Designing a nanobody against SpoVG

How does a binder grip a surface where charged and oily groups lie side by side? This site on the putative septation protein SpoVG, from the Terrabacteria group, is made mostly of strands and loops that mix arginines and acidic residues with phenylalanines, valines and isoleucine. Covering the nonpolar groups is generally favorable, but any charge stripped of water along the way needs a partner. No binder here was made or tested, and every structure and outcome is computed.

Target sequence: MNITDIKIRKLFSEGKVRAIVSIIFDGEFAVHDLKVIEGVERLFVAMPNRRSEDGRFQDIVHPISSDSRTQIESAILEKYEEAVAQADAEPHVETMNG

Starting nanobody: DVQLVESGGGLVQPGGSLRLSCAASGFTFSDYDMGWFRQAPGKEREFIGAIDPYTGDTFYAVSVKGRFTISRDNSKNTLYLQMNSLRPEDTAVYYCAAEYRPDYGSYGPYDYWGQGTLVTVSS

Backbone model:
């Protein structure tokens, strides 16, 4: 299963949630609502999740091996850093207003 | 060393209000998922609600939704539970619980628990 695209859907300028991300595997399977989060000591990637009735976070889609988790996280964070660098170079293009 | 200490419990009349606090120490509070639980005599521990450490989104058990409010103050390392419209069935020992969010990748119980504070709702 190969990562074929990573899309930064939303990039935030403030708060601990830094980005909303979609990832596409093998050009055929999309996962939405991954988040880049600024933890105290590092950025990390939260998988799409919900709270269960007993209060625990429950990942809906997640890697099942540590190698896969590392690969997915590293790829997303690399794409995030590229998006941040591009946004700093080209701040706010207001195409709809004109 | 992670420590959670609840306070603010006591005796209150039905319809009354009470505010619980959970003071946290020994960890980086803002990276922890936190929630409240309660256990009435002879019953199993019941989830009350939780607050997402990054989004601030709150989630409540049906039994308390609309009556209880969870908040947190990262500058004071404190979690709060505001309880309004209290009923006799709210009588329980109330616990706060915490789990490190960045390491959470699947299902897991909360790793850290306070010792609890007793709330009695009685005439």
């Amino acid at each position: 299963m190969n990562i074929t695209d990573i899309k930064i859907r939303k990039l935030f300028s403030e708060g601990k949630v830094r980005a909303i991300v979609s990832i596409i595997f093998d050009g055929e399977f999309a996962v939405h609502d991954l988040k880049v989060i600024e933890g105290v000591e590092r950025l990390f990637v939260a998988m799409p999740n919900r709270r269960s009735e007993d209060g625990r976070f429950q990942d809906i889609v997640h890697p099942i091996s540590s190698d896969s988790r590392t690969q997915i996280e590293s790829a997303i964070l690399e794409k995030y850093e590229e998006a941040v660098a591009q946004a700093d170079a080209e701040p706010h293009v207001e195409t709809m207003n004109g | 060393d992670v420590q959670l200490v609840e306070s603010g419990g006591g005796l209150v009349q039905p319809g009354g209000s009470l505010r619980l606090s959970c003071a946290a120490s020994g960890f980086t509070f803002s990276d922890y998922d936190m929630g409240w639980f309660r256990q009435a005599p002879g019953k199993e521990r019941e989830f009350i609600g939780a607050i997402d450490p990054y989004t601030g989104d709150t989630f409540y058990a049906v039994s308390v939704k609309g009556r209880f409010t969870i908040s947190r103050d990262n500058s004071k390392n404190t979690l709060y539970l505001q309880m309004n419209s209290l009923r006799p069935e709210d009588t329980a020992v109330y616990y706060c619980a915490a789990e490190y969010r960045p390491d959470y990748g699947s299902y897991g119980p909360y790793d850290y628990w306070g010792q609890g504070t007793l709330v009695t709702v009685s005439s």

Residues are numbered sequentially along each chain, not by an antibody scheme. Each mutant is compared with its parent, the best design up to that point.

1. What happens with Asp31 to Tyr, Asp33 to Leu and Phe59 to Glu? In the binder's CDR1, Asp31 rests against target Gly39 and Val40 and hydrogen bonds to the Val40 backbone, while Asp33 forms a salt bridge with target Arg51 and touches Phe57. Phe59, in CDR2, leans on the same arginine. Result: The mutant underperforms in silico. It has no reliable bound position. Losing the polar pairings may contribute, but the substitutions cannot be judged separately.

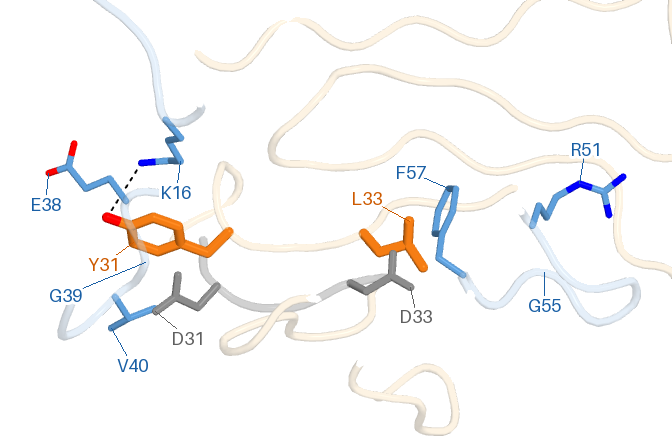
Asp31 to Tyr and Asp33 to Leu, with old side chains gray, new ones orange, and target residues including Gly39, Val40, Arg51 and Phe57 blue. The close-ups each come from a single predicted structure, whose polar contacts are dashed; the text goes by what most predictions agree on, which may be fewer bonds.

2. How do Tyr107 to Ser and Tyr110 to Asp fare in CDR3? Tyr107 only grazes the target from Arg56 to Asp59, and Tyr110 hydrogen bonds to the backbone of target Gly55. Result: Predicted binding is stronger, and this mutant becomes the parent. Neither new residue keeps a lasting hold on the target, and binder Ala50 loses its packing against target Arg51. The contacts do not explain the gain.

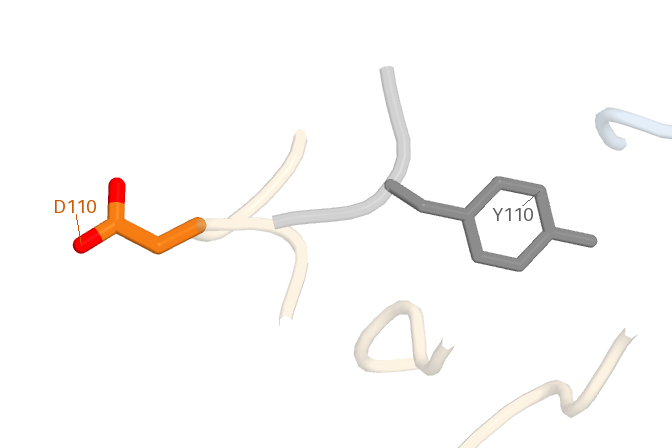
Tyr110 to Asp, with the old binder laid onto the new pose and no target residue near enough to draw.

3. What does Asp52 to Asn do? This CDR2 aspartate lies against target Phe57. Result: The calculation strongly disfavors it, and no dependable pose emerges. Asparagine keeps roughly the same shape without the charge, so the carboxylate probably matters, perhaps by complementing nearby target Arg51 or by organizing its own loop.

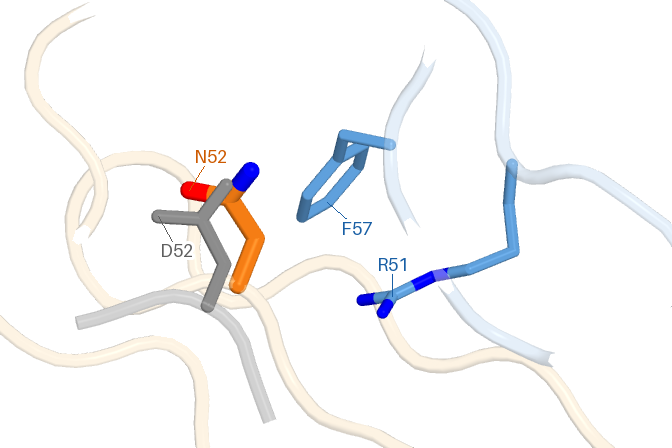
Asp52 to Asn beside target Arg51 and Phe57.

4. What follows from Tyr100 to Gly, Gly105 to Glu and Ser107 to Tyr? Of these CDR3 residues, Gly105 brushes target Asp59, and the others make no consistent contact. Result: The mutant is far inferior by the score. Its placement on the target is uncertain. Adding and removing glycines may reshape the loop, and the glutamate may repel target Asp59, though neither effect is isolated.

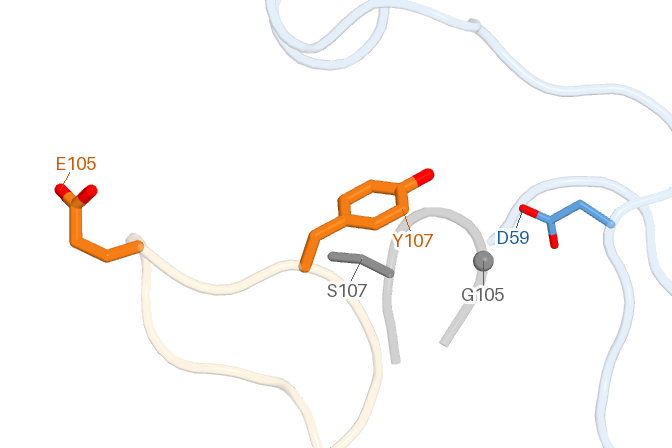
Gly105 to Glu and Ser107 to Tyr, laid onto the parent's pose, with target Asp59.

5. What is the effect of Ile51 to Asp in CDR2, with Asp103 to Tyr and Tyr104 to Leu in CDR3? The old residues make only glancing contact with target Arg51, Arg42 and Asp59, respectively. Result: Predicted binding is weaker, and the model finds no convincing pose. Position 51 usually faces into a nanobody's fold, so a charge there is one possible cause.

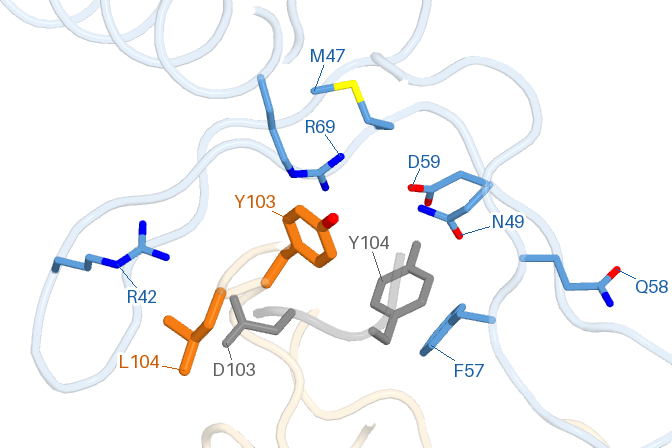
Tyr104 to Leu and Asp103 to Tyr, laid onto the parent's pose, with target residues including Arg42, Asp59 and Arg69.

6. How does Thr28 to His compare with the parent? This CDR1 threonine sits against target Val40. Result: The mutant outperforms in silico and is carried forward. Histidine meets the same valine. Its ring may cover that side chain more fully, although it gains no new partner.

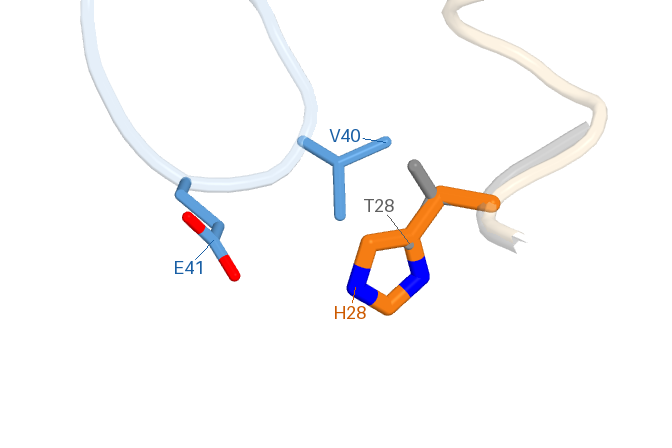
Thr28 to His beside target Val40 and Glu41.

7. What happens with His28 to Thr, Thr55 to Asp and Gly108 to Lys? His28 contacts target Val40, Thr55 in CDR2 skims target Val17, and Gly108 in CDR3 has no regular partner. Result: The calculation favors the combination, which becomes the parent. The substituted positions keep much the same contacts, but CDR3 changes partners. Binder Asp103 now lies against target Arg69 in a salt bridge, and binder Tyr104 leaves target Asp59 for Glu41. This indirect rearrangement plausibly explains the gain, though no single substitution can take the credit.

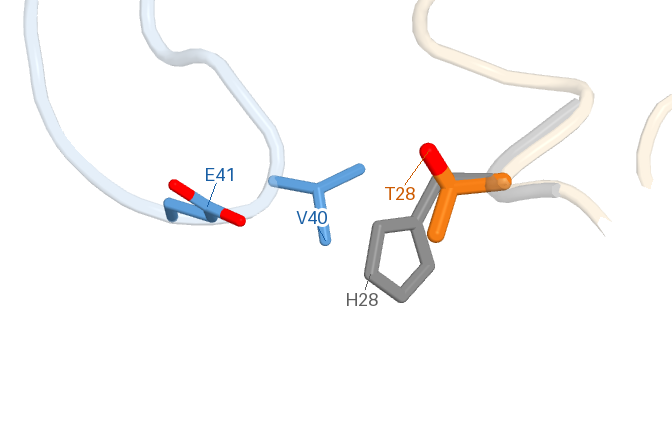
His28 to Thr beside target Val40 and Glu41.

8. What do Asp31 to Ile and Pro102 to Arg do together? Asp31 touches target Gly39 and Val40 and bonds to the latter's backbone, while Pro102 in CDR3 rests on target Phe44. Result: Predicted binding is much weaker, with no trustworthy pose. Isoleucine's side chain cannot hydrogen bond, and arginine replaces a rigid nonpolar ring with a flexible charge. Either could be responsible.

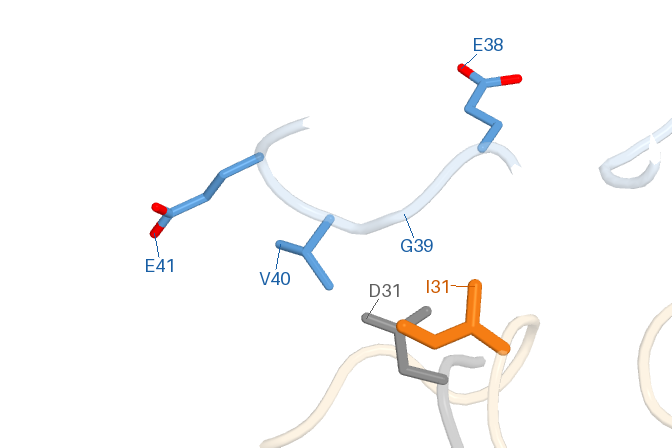
Asp31 to Ile with target Glu38, Gly39, Val40 and Glu41.

9. How does Ile51 to Glu fare alone? The binder's isoleucine only just reaches target Arg51. Result: It underperforms by a wide margin in silico. Glutamate likewise only grazes the arginine, forming no salt bridge, and binder Phe59 loses contact with target Gly55. The isoleucine probably supports CDR2 from within, which would also fit the aspartate in mutant 5.

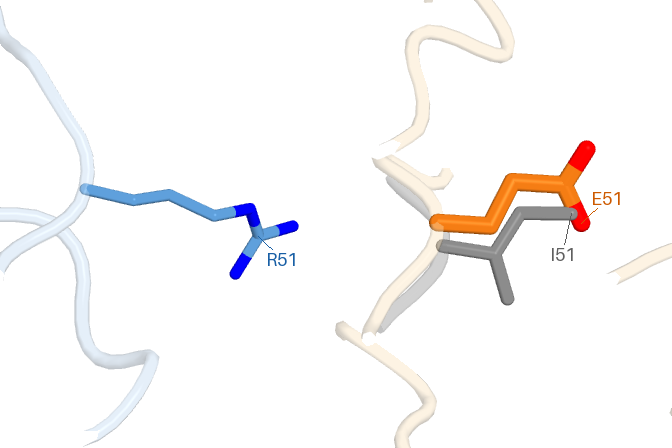
Binder Ile51 to Glu near target Arg51.

10. What about Tyr54 to Phe? This CDR2 tyrosine nestles against target Lys16, Ile37 and Phe44. Result: By the score, the mutant is far inferior. The ring keeps those neighbors, and binder Ser30 gains a backbone hydrogen bond to target Lys16. However, binder Asp103 loses its packing with target Arg69, and binder Tyr104 loses its contact with target Glu41 and its backbone bond to Arg42. The hydroxyl may help set how the whole nanobody sits, although no partner for it is evident.

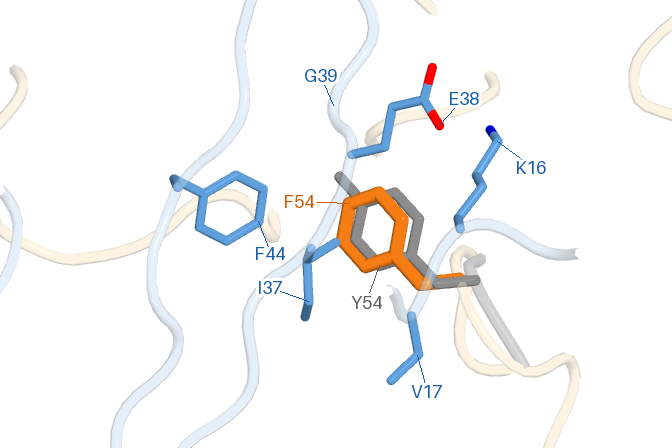
Tyr54 to Phe among target residues including Lys16, Ile37 and Phe44.

11. What comes of Ala50 to Arg, Arg101 to Glu and Tyr104 to Met? Ala50 in CDR2 lightly touches target Arg51 and Gly55, and Arg101 in CDR3 lies against target Phe57. Tyr104 fits against target Glu41, Arg42 and Phe44, with hydrogen bonding to the Arg42 backbone. Result: The mutant is heavily disfavored by the calculation and cannot be placed with confidence. Repulsion between the new arginine and target Arg51 is plausible, as is lost packing on either phenylalanine.

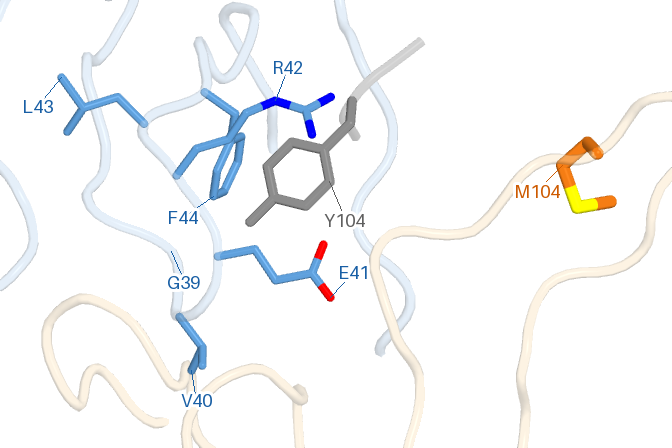
Tyr104 to Met, laid onto the parent's pose, with target residues including Glu41, Arg42 and Phe44.

12. What does Tyr54 to Lys do? The parent's ring contacts target Lys16, Ile37 and Phe44. Result: Predicted binding is far weaker, and the pose is unresolved. Lysine probably covers the nonpolar patch poorly while bringing a positive charge close to target Lys16.

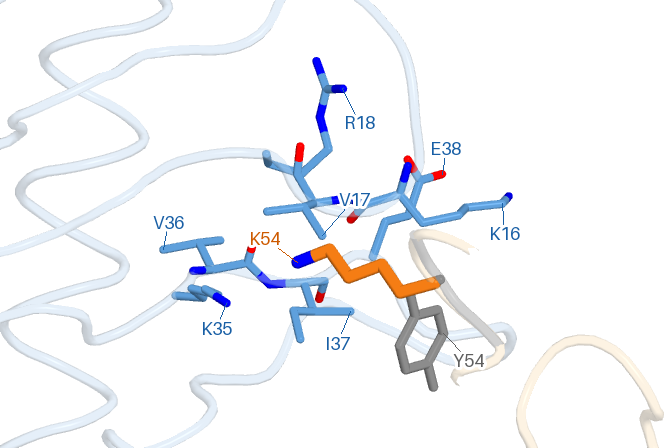
Tyr54 to Lys, laid onto the parent's pose, with target residues including Lys16, Val17 and Ile37.

13. How do Asp31 to Phe and Glu99 to Phe fare? Asp31 holds the target's Gly39 and Val40 loop, and Glu99 in CDR3 forms a salt bridge with target Arg56. Result: In silico the mutant greatly underperforms, with no clear bound arrangement. Phenylalanine cannot reproduce the polar bonding of either acid, which is a likely cause. Every mutant that replaces Asp31 is disfavored, but each also carries other substitutions.

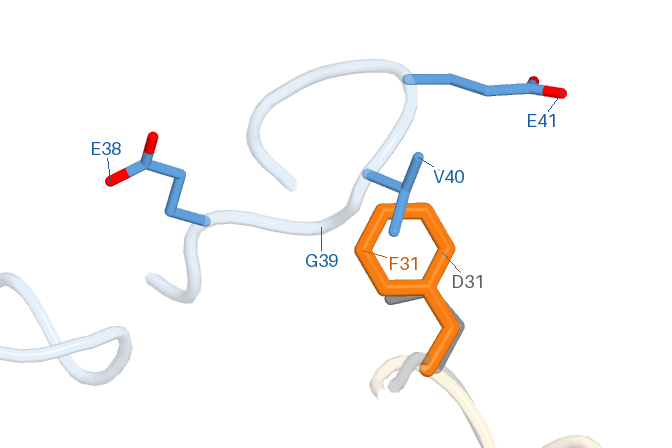
Asp31 to Phe, laid onto the parent's pose, with target Glu38, Gly39, Val40 and Glu41.

14. What is the effect of Asp52 to Gly? The aspartate still adjoins target Phe57. Result: The mutant is much inferior by the score, and its position on the target is uncertain. Glycine and the earlier asparagine differ in size and flexibility, yet both lack the carboxylate, which supports a role for that group.

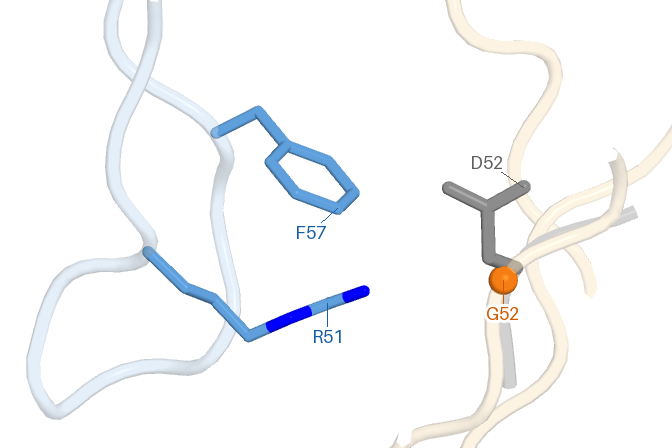
Asp52 to Gly beside target Arg51 and Phe57.

15. What happens with Tyr104 to Gln? The tyrosine lies along target Glu41, Arg42 and Phe44 and bonds to the Arg42 backbone. Result: The calculation strongly disfavors the substitution. Glutamine settles instead against target Asn49 and Asp59, hydrogen bonding to the latter, and binder Asp103 loses its packing and salt bridge with target Arg69. The tyrosine appears to anchor this stretch of CDR3, holding its neighbor in place too.

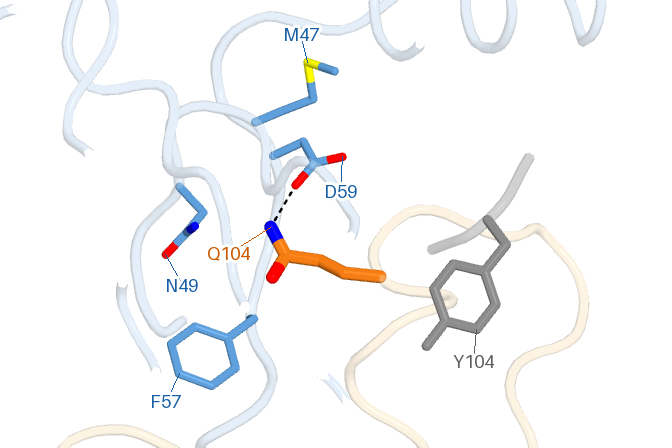
Tyr104 to Gln, with the old binder laid onto the new pose, beside target Met47, Asn49, Phe57 and Asp59.

16. How does Tyr54 to Ala compare with the parent? The old side chain spans target Lys16, Ile37 and Phe44. Result: Predicted binding is much weaker, and no reliable pose is found. A methyl group is presumably too small for this patch. Taken with phenylalanine and lysine, this suggests that both the ring and its hydroxyl count.

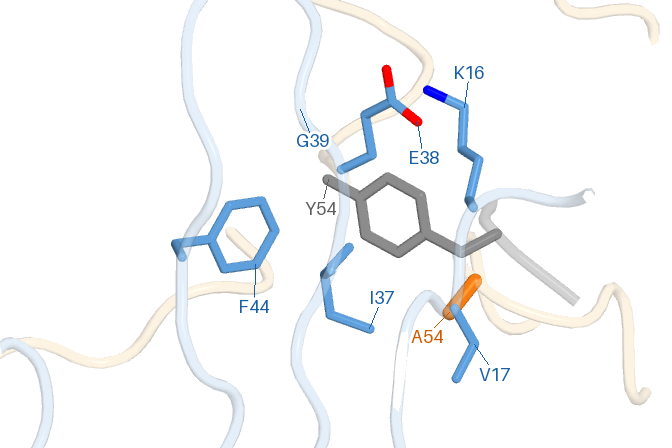
Tyr54 to Ala among target residues including Lys16, Ile37 and Phe44.

The best design is mutant 7, which differs from the start by Thr55 to Asp, Tyr107 to Ser, Gly108 to Lys and Tyr110 to Asp. It is far superior to the start by the score, and its interface is predicted with moderate confidence.

Final nanobody: DVQLVESGGGLVQPGGSLRLSCAASGFTFSDYDMGWFRQAPGKEREFIGAIDPYDGDTFYAVSVKGRFTISRDNSKNTLYLQMNSLRPEDTAVYYCAAEYRPDYGSSKPDDYWGQGTLVTVSS

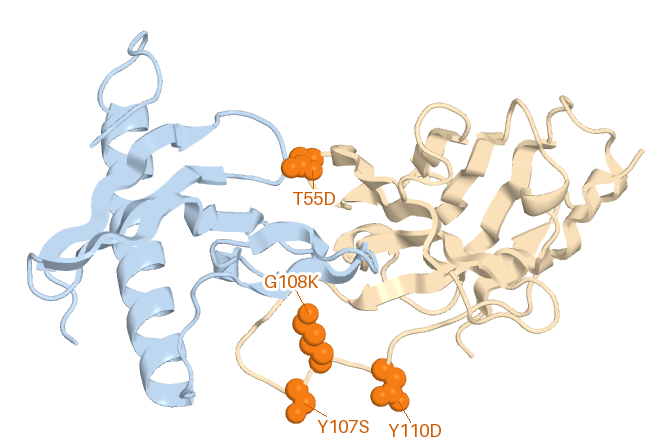
The whole final complex, with the target pale blue, the binder pale orange and side chains that differ from the start as orange spheres.

What does this target want from a binder? The predictions favor tyrosines at binder positions 54 and 104, both meeting target Phe44, and aspartate at 52 beside target Phe57. Single substitutions support each choice. They also favor keeping the nonpolar Ile51, and histidine over threonine at 28 in the one parent where that change is isolated.

The modelled interface further pairs binder acids with target arginines: Asp33 with Arg51, Glu99 and Asp111 with Arg56, and Asp103 with Arg69. Binder Asp31 bonds to the target's Val40 backbone, while binder Arg101 and Pro102 cover target Phe57 and Phe44, respectively. Support for these is less direct, coming from contacts and combined substitutions.

The calculations disfavor replacing either tyrosine, removing the charge at 52, putting an acid at 51, and combinations that trade interface acids for bulky, uncharged residues. The substitutions that last all place polar or charged side chains at the edge of the interface and leave its central residues intact.